# An antibody Fv against a head-tail adaptor, step by step

We begin with an antibody Fv that sits on the head-tail adaptor of Actinomycetes, mostly by way of its heavy-chain loops. Nothing here is measured in a lab: structures and outcomes are all computed.

The target: MGIPAWLLRHEITVEPYEGSGANGPIYGDARTVRCFLDEGRTAVRNSEGREVTAEAVAYCPLDAGIGTEDRVTALGRESRVLTVKRRDGGGLPTPDHLEVALQ

The starting design: VH: QVQLVQSGAEVKKPGASVKVSCKASGYDFGYIILHWVRQAPGQGLEWMGRILLFVDRTKYAPRLQDRVTMTRDTSTSTVYMELSSLRSEDTAVYYCARNREGTDYGFAVWGQGTTVTVSS VL: DVVMTQSPLSLPVTLGQPASISCKSSQSLLDPGGNNLLNWFQQRPGQSPRRLIYKASNRDSGVPDRFSGSGSGTDFTLKISRVEAEDVGVYYCMQDFSLPYTFGQGTRLEIK

The two are predicted to dock like this:
Amino acid sequence: MGIPAWLLRHEITVEPYEGSGANGPIYGDARTVRCFLDEGRTAVRNSEGREVTAEAVAYCPLDAGIGTEDRVTALGRESRVLTVKRRDGGGLPTPDHLEVALQ
Amino acid sequence: QVQLVQSGAEVKKPGASVKVSCKASGYDFGYIILHWVRQAPGQGLEWMGRILLFVDRTKYAPRLQDRVTMTRDTSTSTVYMELSSLRSEDTAVYYCARNREGTDYGFAVWGQGTTVTVSS
Amino acid sequence: DVVMTQSPLSLPVTLGQPASISCKSSQSLLDPGGNNLLNWFQQRPGQSPRRLIYKASNRDSGVPDRFSGSGSGTDFTLKISRVEAEDVGVYYCMQDFSLPYTFGQGTRLEIK
């Protein structure tokens, strides 16, 4: 059961991180992802258990294909993906989604 | 038939706290966004904050952020709004409101309101 | 914060005549999906607010078709084609485009 369409009122542009070259990061082709963008500073924990501060959290469909280090443009601002978590709705019988924390 | 039933009227002194409940019938699970809105006597409506029931996340109006807390009890389909450090200007009717599944983030269903009076 | 400005603030209307209420936002309420995130509410004396219109033009369930919403971007209108006695109350617009969500000041509709 996926994230409901009524929640997905925002769009973000995602450029997947494809490694580093001589002139810095290399990004793949941009694509658009529908999401719920929850703006505002939020403390999140990365995969190493460290607390980092996100400037926004995007709630995305599970198939969004967003990874750490991807370059994201949201509301005209470019940022980097800090964390990606697969969420089960906090114990409710709600759909799985991706929680994507943005710098 | 979705209904929101709120707790009864409260009379408080300045500096105290109040905790208002809002119990939902119908859907206990899923895609519920529940908001709190207040209305001072003779005044308009002020949005206080919301809770996303499908994730444990809240956002509050900046004017109230230091004094308001919203929590959920999924076992009873009840949301609580607690406002601390009460002042006379917090005298108002407090409403909960939620979306109707399949429409929007909306304010489709409203509780009956809870009158909170703050007086010395 | 997005400022919502309603006019008029007081609207006396003769029964059976049309009524029109304006709401202007300080910024566009148009989302990427093409929806204008603007709502209209009616509050009858002594009652909770009731949503009439969502996404600028969609009537909520059970709302009579004499109520209609229109507009886009920053300029929105609620119309009542033929005012009835039960329409007495205060009407509010509200944006749910960006936090904090904000209401207009209200328009008091009265029968003259």

Numbering runs sequentially along each chain. Binder residues are marked heavy or light, and all others are the target's.

Heavy Y31, L52, F54 and Y105 cover a hydrophobic patch around target W6, L7 and F36. Charges pair up around it: heavy R50 and K59 with target D38, heavy R57 with target E99, and light D96 with target R9. Each step mutates the best design so far, which we call the incumbent.

## Step 1: Heavy R50N

With heavy R50N, the predicted affinity for the target falls. The arginine, in CDR-H2, forms a salt bridge with target D38. The asparagine cannot be placed reliably, but it is short and neutral, so losing that charge pair is the likely cost.

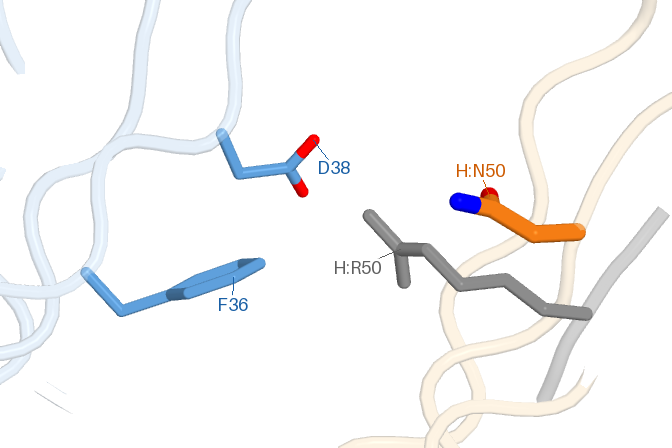
Heavy R50N beside target F36 and D38, with the old side chain gray, the new one orange and the target's residues blue. These views use one predicted model apiece and draw its polar contacts as dashes; the description keeps to bonds found in a majority of the models.

## Step 2: Heavy D104P

Heavy D104P seems to enhance predicted affinity greatly. The aspartate in CDR-H3 only grazes target W6, whereas proline rests against W6, L7 and R9. A rigid, nonpolar ring plausibly suits this patch better than a carboxylate. Heavy Y105 gives up target L7 and F36, while heavy I33 picks up target F36. This becomes our incumbent.

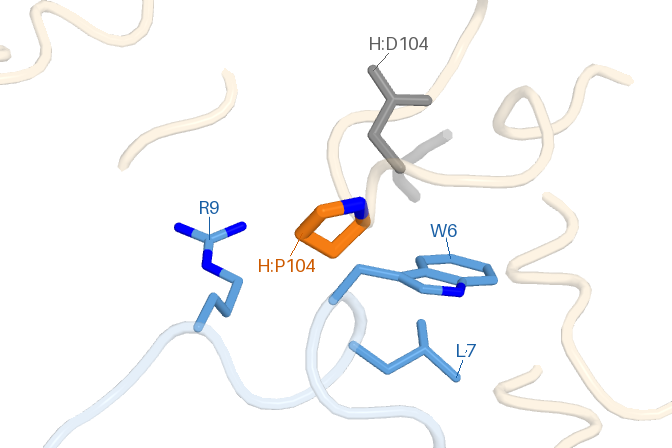
Heavy D104P with target W6, L7 and R9.

## Step 3: Heavy G30Y and R100K

Modeling suggests that, with heavy G30Y and R100K, the binder retains about the same affinity. The tyrosine adds packing on target P93 and T94, and the lysine, like the arginine, only skims target W6. Extra contact does not always pay, and the incumbent stays.

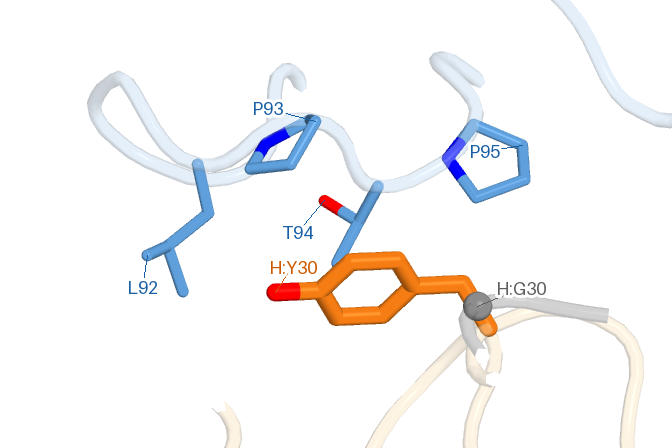
Heavy G30Y beside the target loop from L92 to P95.

## Step 4: Heavy Y31F

Heavy Y31F is predicted to be neutral for binding. Either ring in this CDR-H1 position lies against target P4, W6, L7 and P95, so the hydroxyl looks dispensable. We keep the incumbent.

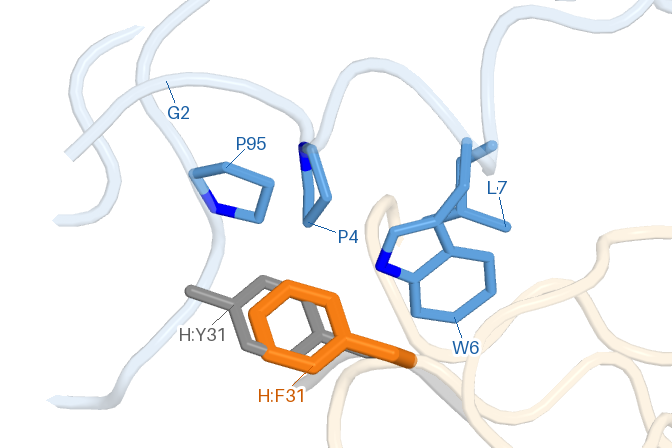
Heavy Y31F among target P4, W6, L7 and P95.

## Step 5: Heavy G30I, Y31F and D56N, light G33L

The predicted binding outcome for heavy G30I, Y31F and D56N with light G33L, set against the incumbent, is a gain. Light L33, in CDR-L1, reaches target E11 and R34, where glycine had no lasting contact. Heavy I30 brushes target P93, heavy F31 lets go of target L7, and heavy N56 stays off the interface. Heavy F54 also gains target Y59.

The leucine's added surface is a tempting explanation, but only heavy Y31F has been tried alone. All four mutations carry forward.

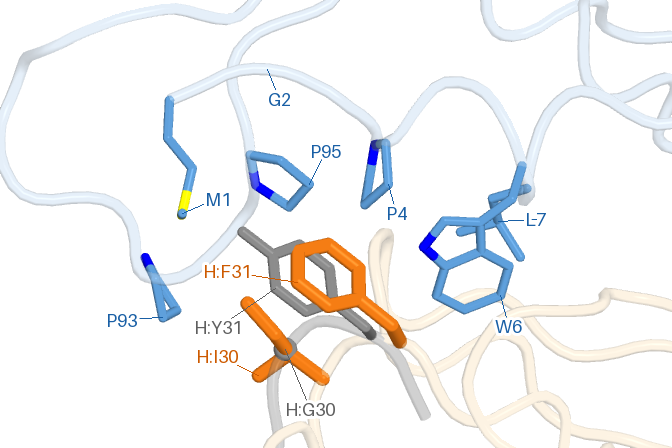
Heavy Y31F and G30I near target P4, W6, L7, P93 and P95.

## Step 6: Heavy R57K, light P32G, F97L and S98Q

The form with heavy R57K and light P32G, F97L and S98Q is predicted to grip the target about as tightly. Lysine loses the arginine's hydrogen bond to target Y59 and salt bridge with E99, but also avoids its closeness to positive R87, which may compensate. The light-chain mutations shed faint contacts with target E11 and E39. None is kept.

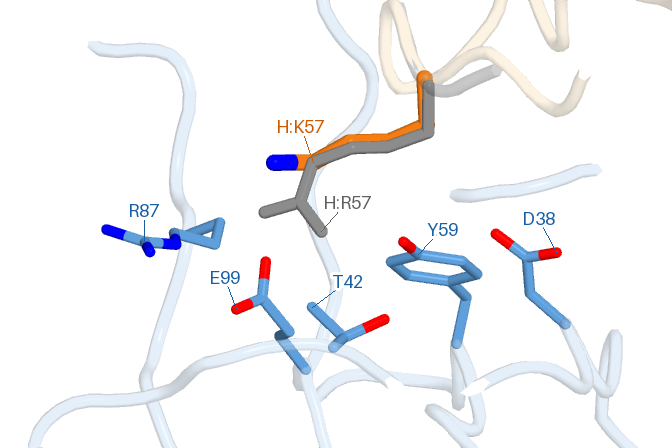
Heavy R57K with target D38, T42, Y59, R87 and E99.

## Step 7: Heavy R57K and G102Y

With heavy R57K and G102Y, computed affinity stays about where it was. Lysine again gives up the bonds to target Y59 and E99, while the new CDR-H3 tyrosine settles against target W6. The effects may cancel, or both may be small. The incumbent holds.

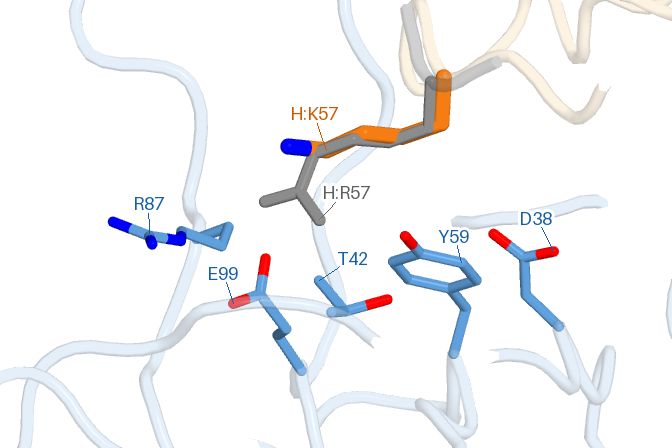
Heavy R57K near target Y59, R87 and E99.

## Step 8: Heavy F31Y and F54Y, light S98E and L99R

Heavy F31Y and F54Y with light S98E and L99R seem to diminish predicted affinity sharply. Heavy F54 nestles among target I3, L7, F36, Y59 and P95; as tyrosine it loses F36 and Y59 and meets H97. Heavy Y31 loses target P95, and light E98 finds no partner. Light R99 trades packing on target E39 for a hydrogen bond to its backbone and a salt bridge with D38.

A hydroxyl in a hydrophobic site is a reasonable suspect, though we cannot separate the four mutations.

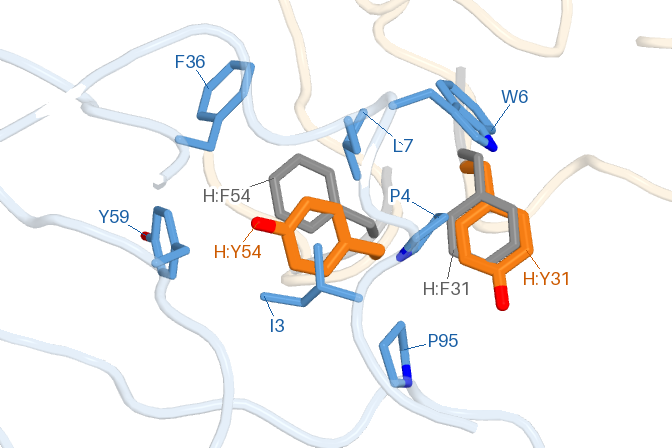
Heavy F54Y and F31Y with target I3, P4, W6, L7, F36, Y59 and P95.

## Step 9: Heavy N99L and Y105E

Modeling suggests that, with heavy N99L and Y105E, the binder loses much of its affinity. The tyrosine had lain against target R9, and the asparagine had grazed W6; neither replacement holds a contact. Heavy P104 also comes away from target W6, L7 and R9, suggesting that CDR-H3 is unseated. The glutamate forms no salt bridge with target R9, despite their opposite charges.

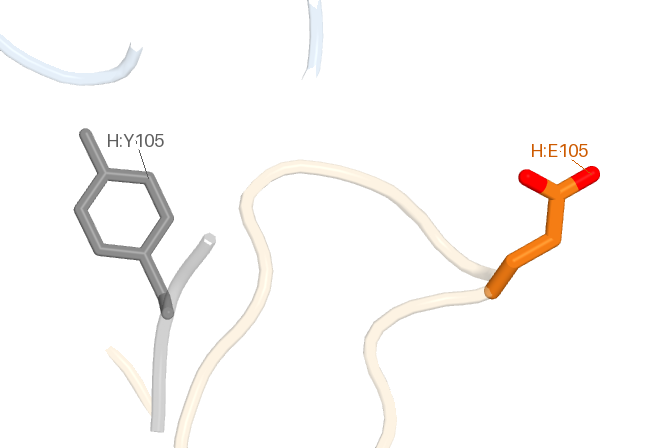
Heavy Y105E, with the old binder laid onto the new pose.

## Step 10: Heavy F54W and V55T, light D96E and Y101W

Combining heavy F54W and V55T with light D96E and Y101W is strongly unfavorable for predicted binding. Heavy W54, although larger, loses target I3 and Y59, and the more polar heavy T55 loses target H97. Light E96 preserves both bonds to target R9, while light W101 loses a marginal touch there. The contacts point toward a poorer CDR-H2 fit, without isolating it.

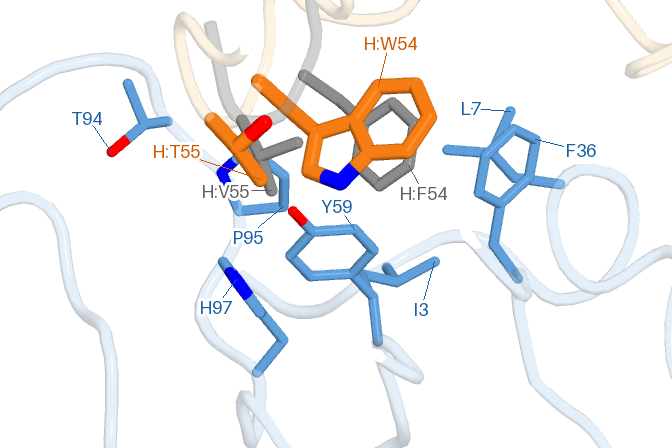
Heavy F54W and V55T among target I3, L7, F36, Y59, P95 and H97.

## Step 11: Heavy I33L

For heavy I33L, the computed binding outcome against the incumbent is a wash. Both isomers press on target L7 and F36, so this spot apparently accepts either branching pattern. Isoleucine stays.

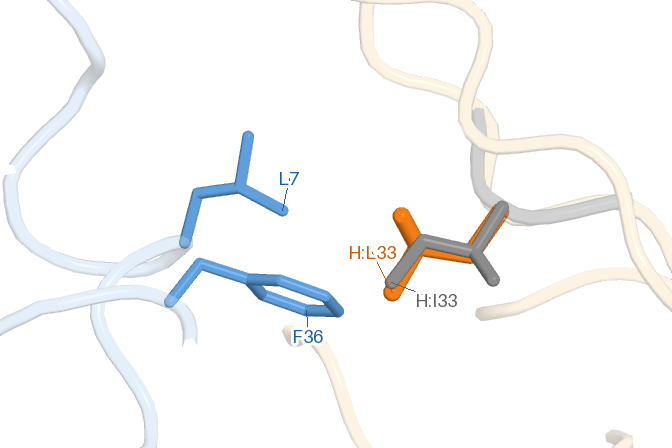
Heavy I33L with target L7 and F36.

## Step 12: Heavy G102Y and T103N

The heavy G102Y and T103N form is predicted to grip the target more tightly. Tyrosine offers target W6 an aromatic surface that glycine lacks, while asparagine, like threonine, hardly reaches it. The same tyrosine brought no net gain in step 7, so perhaps heavy R57K masked it there, or the asparagine helps here. Both mutations join the incumbent.

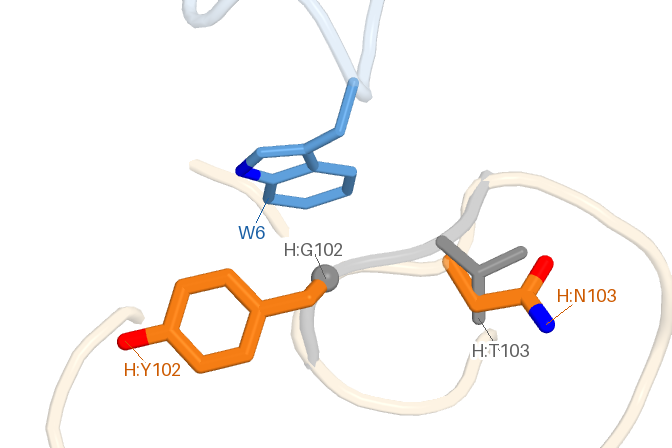
Heavy G102Y and T103N beside target W6.

## Step 13: Heavy F54L and Y102V

With heavy F54L and Y102V, modeled affinity falls steeply. Leucine keeps target I3, L7 and P95 but loses the aromatic F36 and Y59. Valine still meets target W6, though it has less surface to offer. Two rings go at once, and either loss could matter.

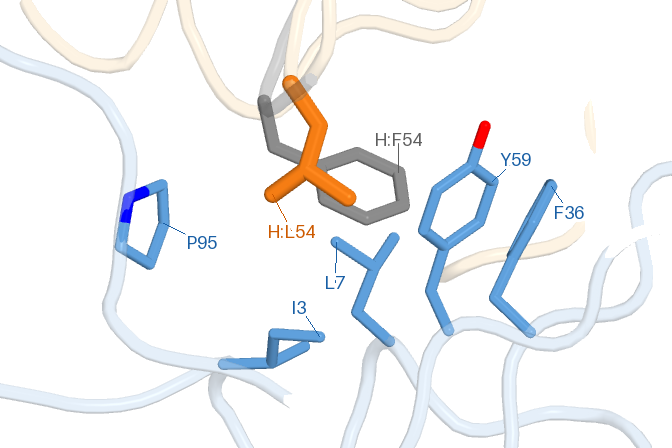
Heavy F54L among target I3, L7, F36, Y59 and P95.

## Step 14: Heavy V55D

Heavy V55D seems to diminish computed affinity severely. Valine sits against target Y59 and H97. Aspartate gains a hydrogen bond to Y59, but loses H97 and brings a negative charge close to target E99. Neighboring heavy F54 also loses target I3. Repulsion and the cost of burying a charge probably outweigh the new bond.

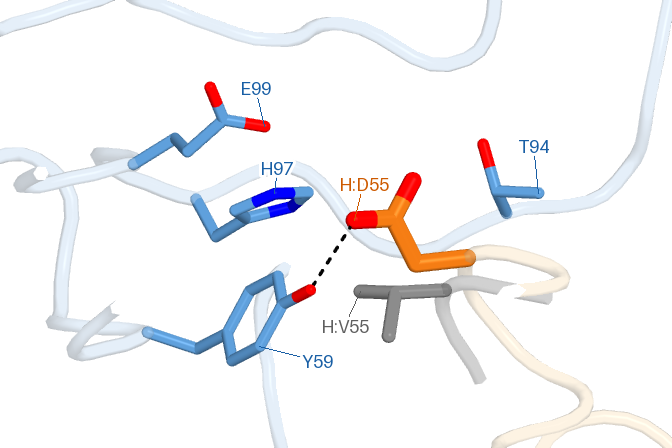
Heavy V55D with target Y59, T94, H97 and E99.

## Step 15: Heavy Y105R

Modeling suggests that, upon heavy Y105R, the binder loses affinity. A ring lying against target R9 becomes a positive charge beside it, which presumably repels. Together with step 9, this suggests that the position prefers neutral packing to either charge.

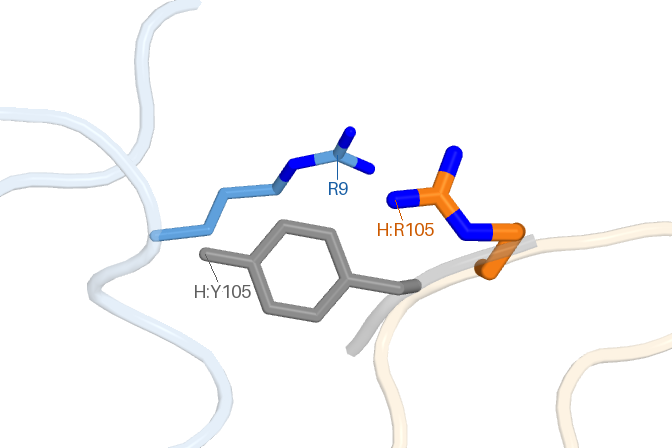
Heavy Y105R beside target R9.

## Step 16: Heavy I30G, R57K and Y102G, light L33T

Heavy I30G, R57K and Y102G with light L33T are predicted to be unfavorable for binding. The glycines surrender packing on target P93 and W6, lysine drops the bonds to target Y59 and E99, and threonine keeps target E11 but loses R34. Several modest losses may be adding up, and the incumbent stands.

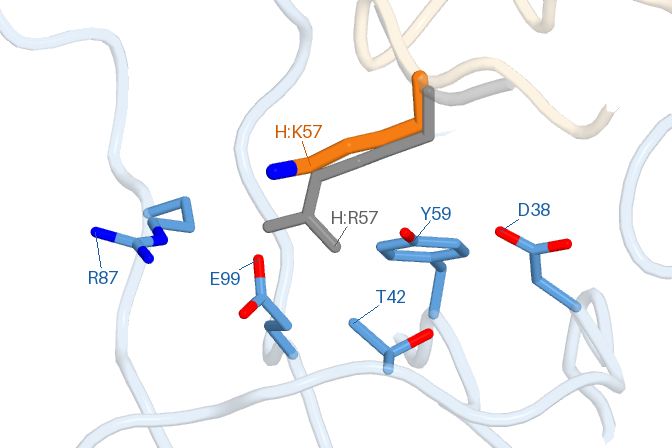
Heavy R57K amid target D38, T42, Y59, R87 and E99.

## What this target wants

Our best design is the incumbent from step 12, predicted to bind far better than the start. It carries heavy G30I, Y31F, D56N, G102Y, T103N and D104P, plus light G33L.

The final design: VH: QVQLVQSGAEVKKPGASVKVSCKASGYDFIFIILHWVRQAPGQGLEWMGRILLFVNRTKYAPRLQDRVTMTRDTSTSTVYMELSSLRSEDTAVYYCARNREYNPYGFAVWGQGTTVTVSS VL: DVVMTQSPLSLPVTLGQPASISCKSSQSLLDPLGNNLLNWFQQRPGQSPRRLIYKASNRDSGVPDRFSGSGSGTDFTLKISRVEAEDVGVYYCMQDFSLPYTFGQGTRLEIK

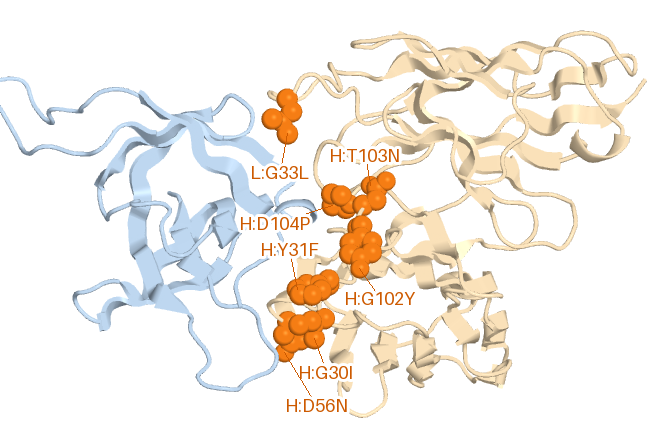
The final complex, with the target pale blue, the binder pale orange and side chains that differ from the start as orange spheres.

The predictions favor nonpolar cover for target W6, L7 and F36. Proline at heavy 104 is the clearest single gain. Phenylalanine looks best at heavy 54, where every replacement accompanies a large predicted loss, though always alongside other mutations. Heavy 31 accepts tyrosine or phenylalanine, and heavy 33 isoleucine or leucine. Tyrosine at heavy 102 and leucine at light 33 extend the packing, each as part of a favorable combination.

Around that patch, the predictions favor arginine at heavy 50 for target D38, a small hydrophobic side chain at heavy 55, and a neutral ring at heavy 105 against target R9. An acid at light 96 also pairs with target R9, though its removal is untested. What they disfavor is a negative charge at heavy 55 near target E99, a positive one at heavy 105, and changes that pull CDR-H3 off the hydrophobic patch.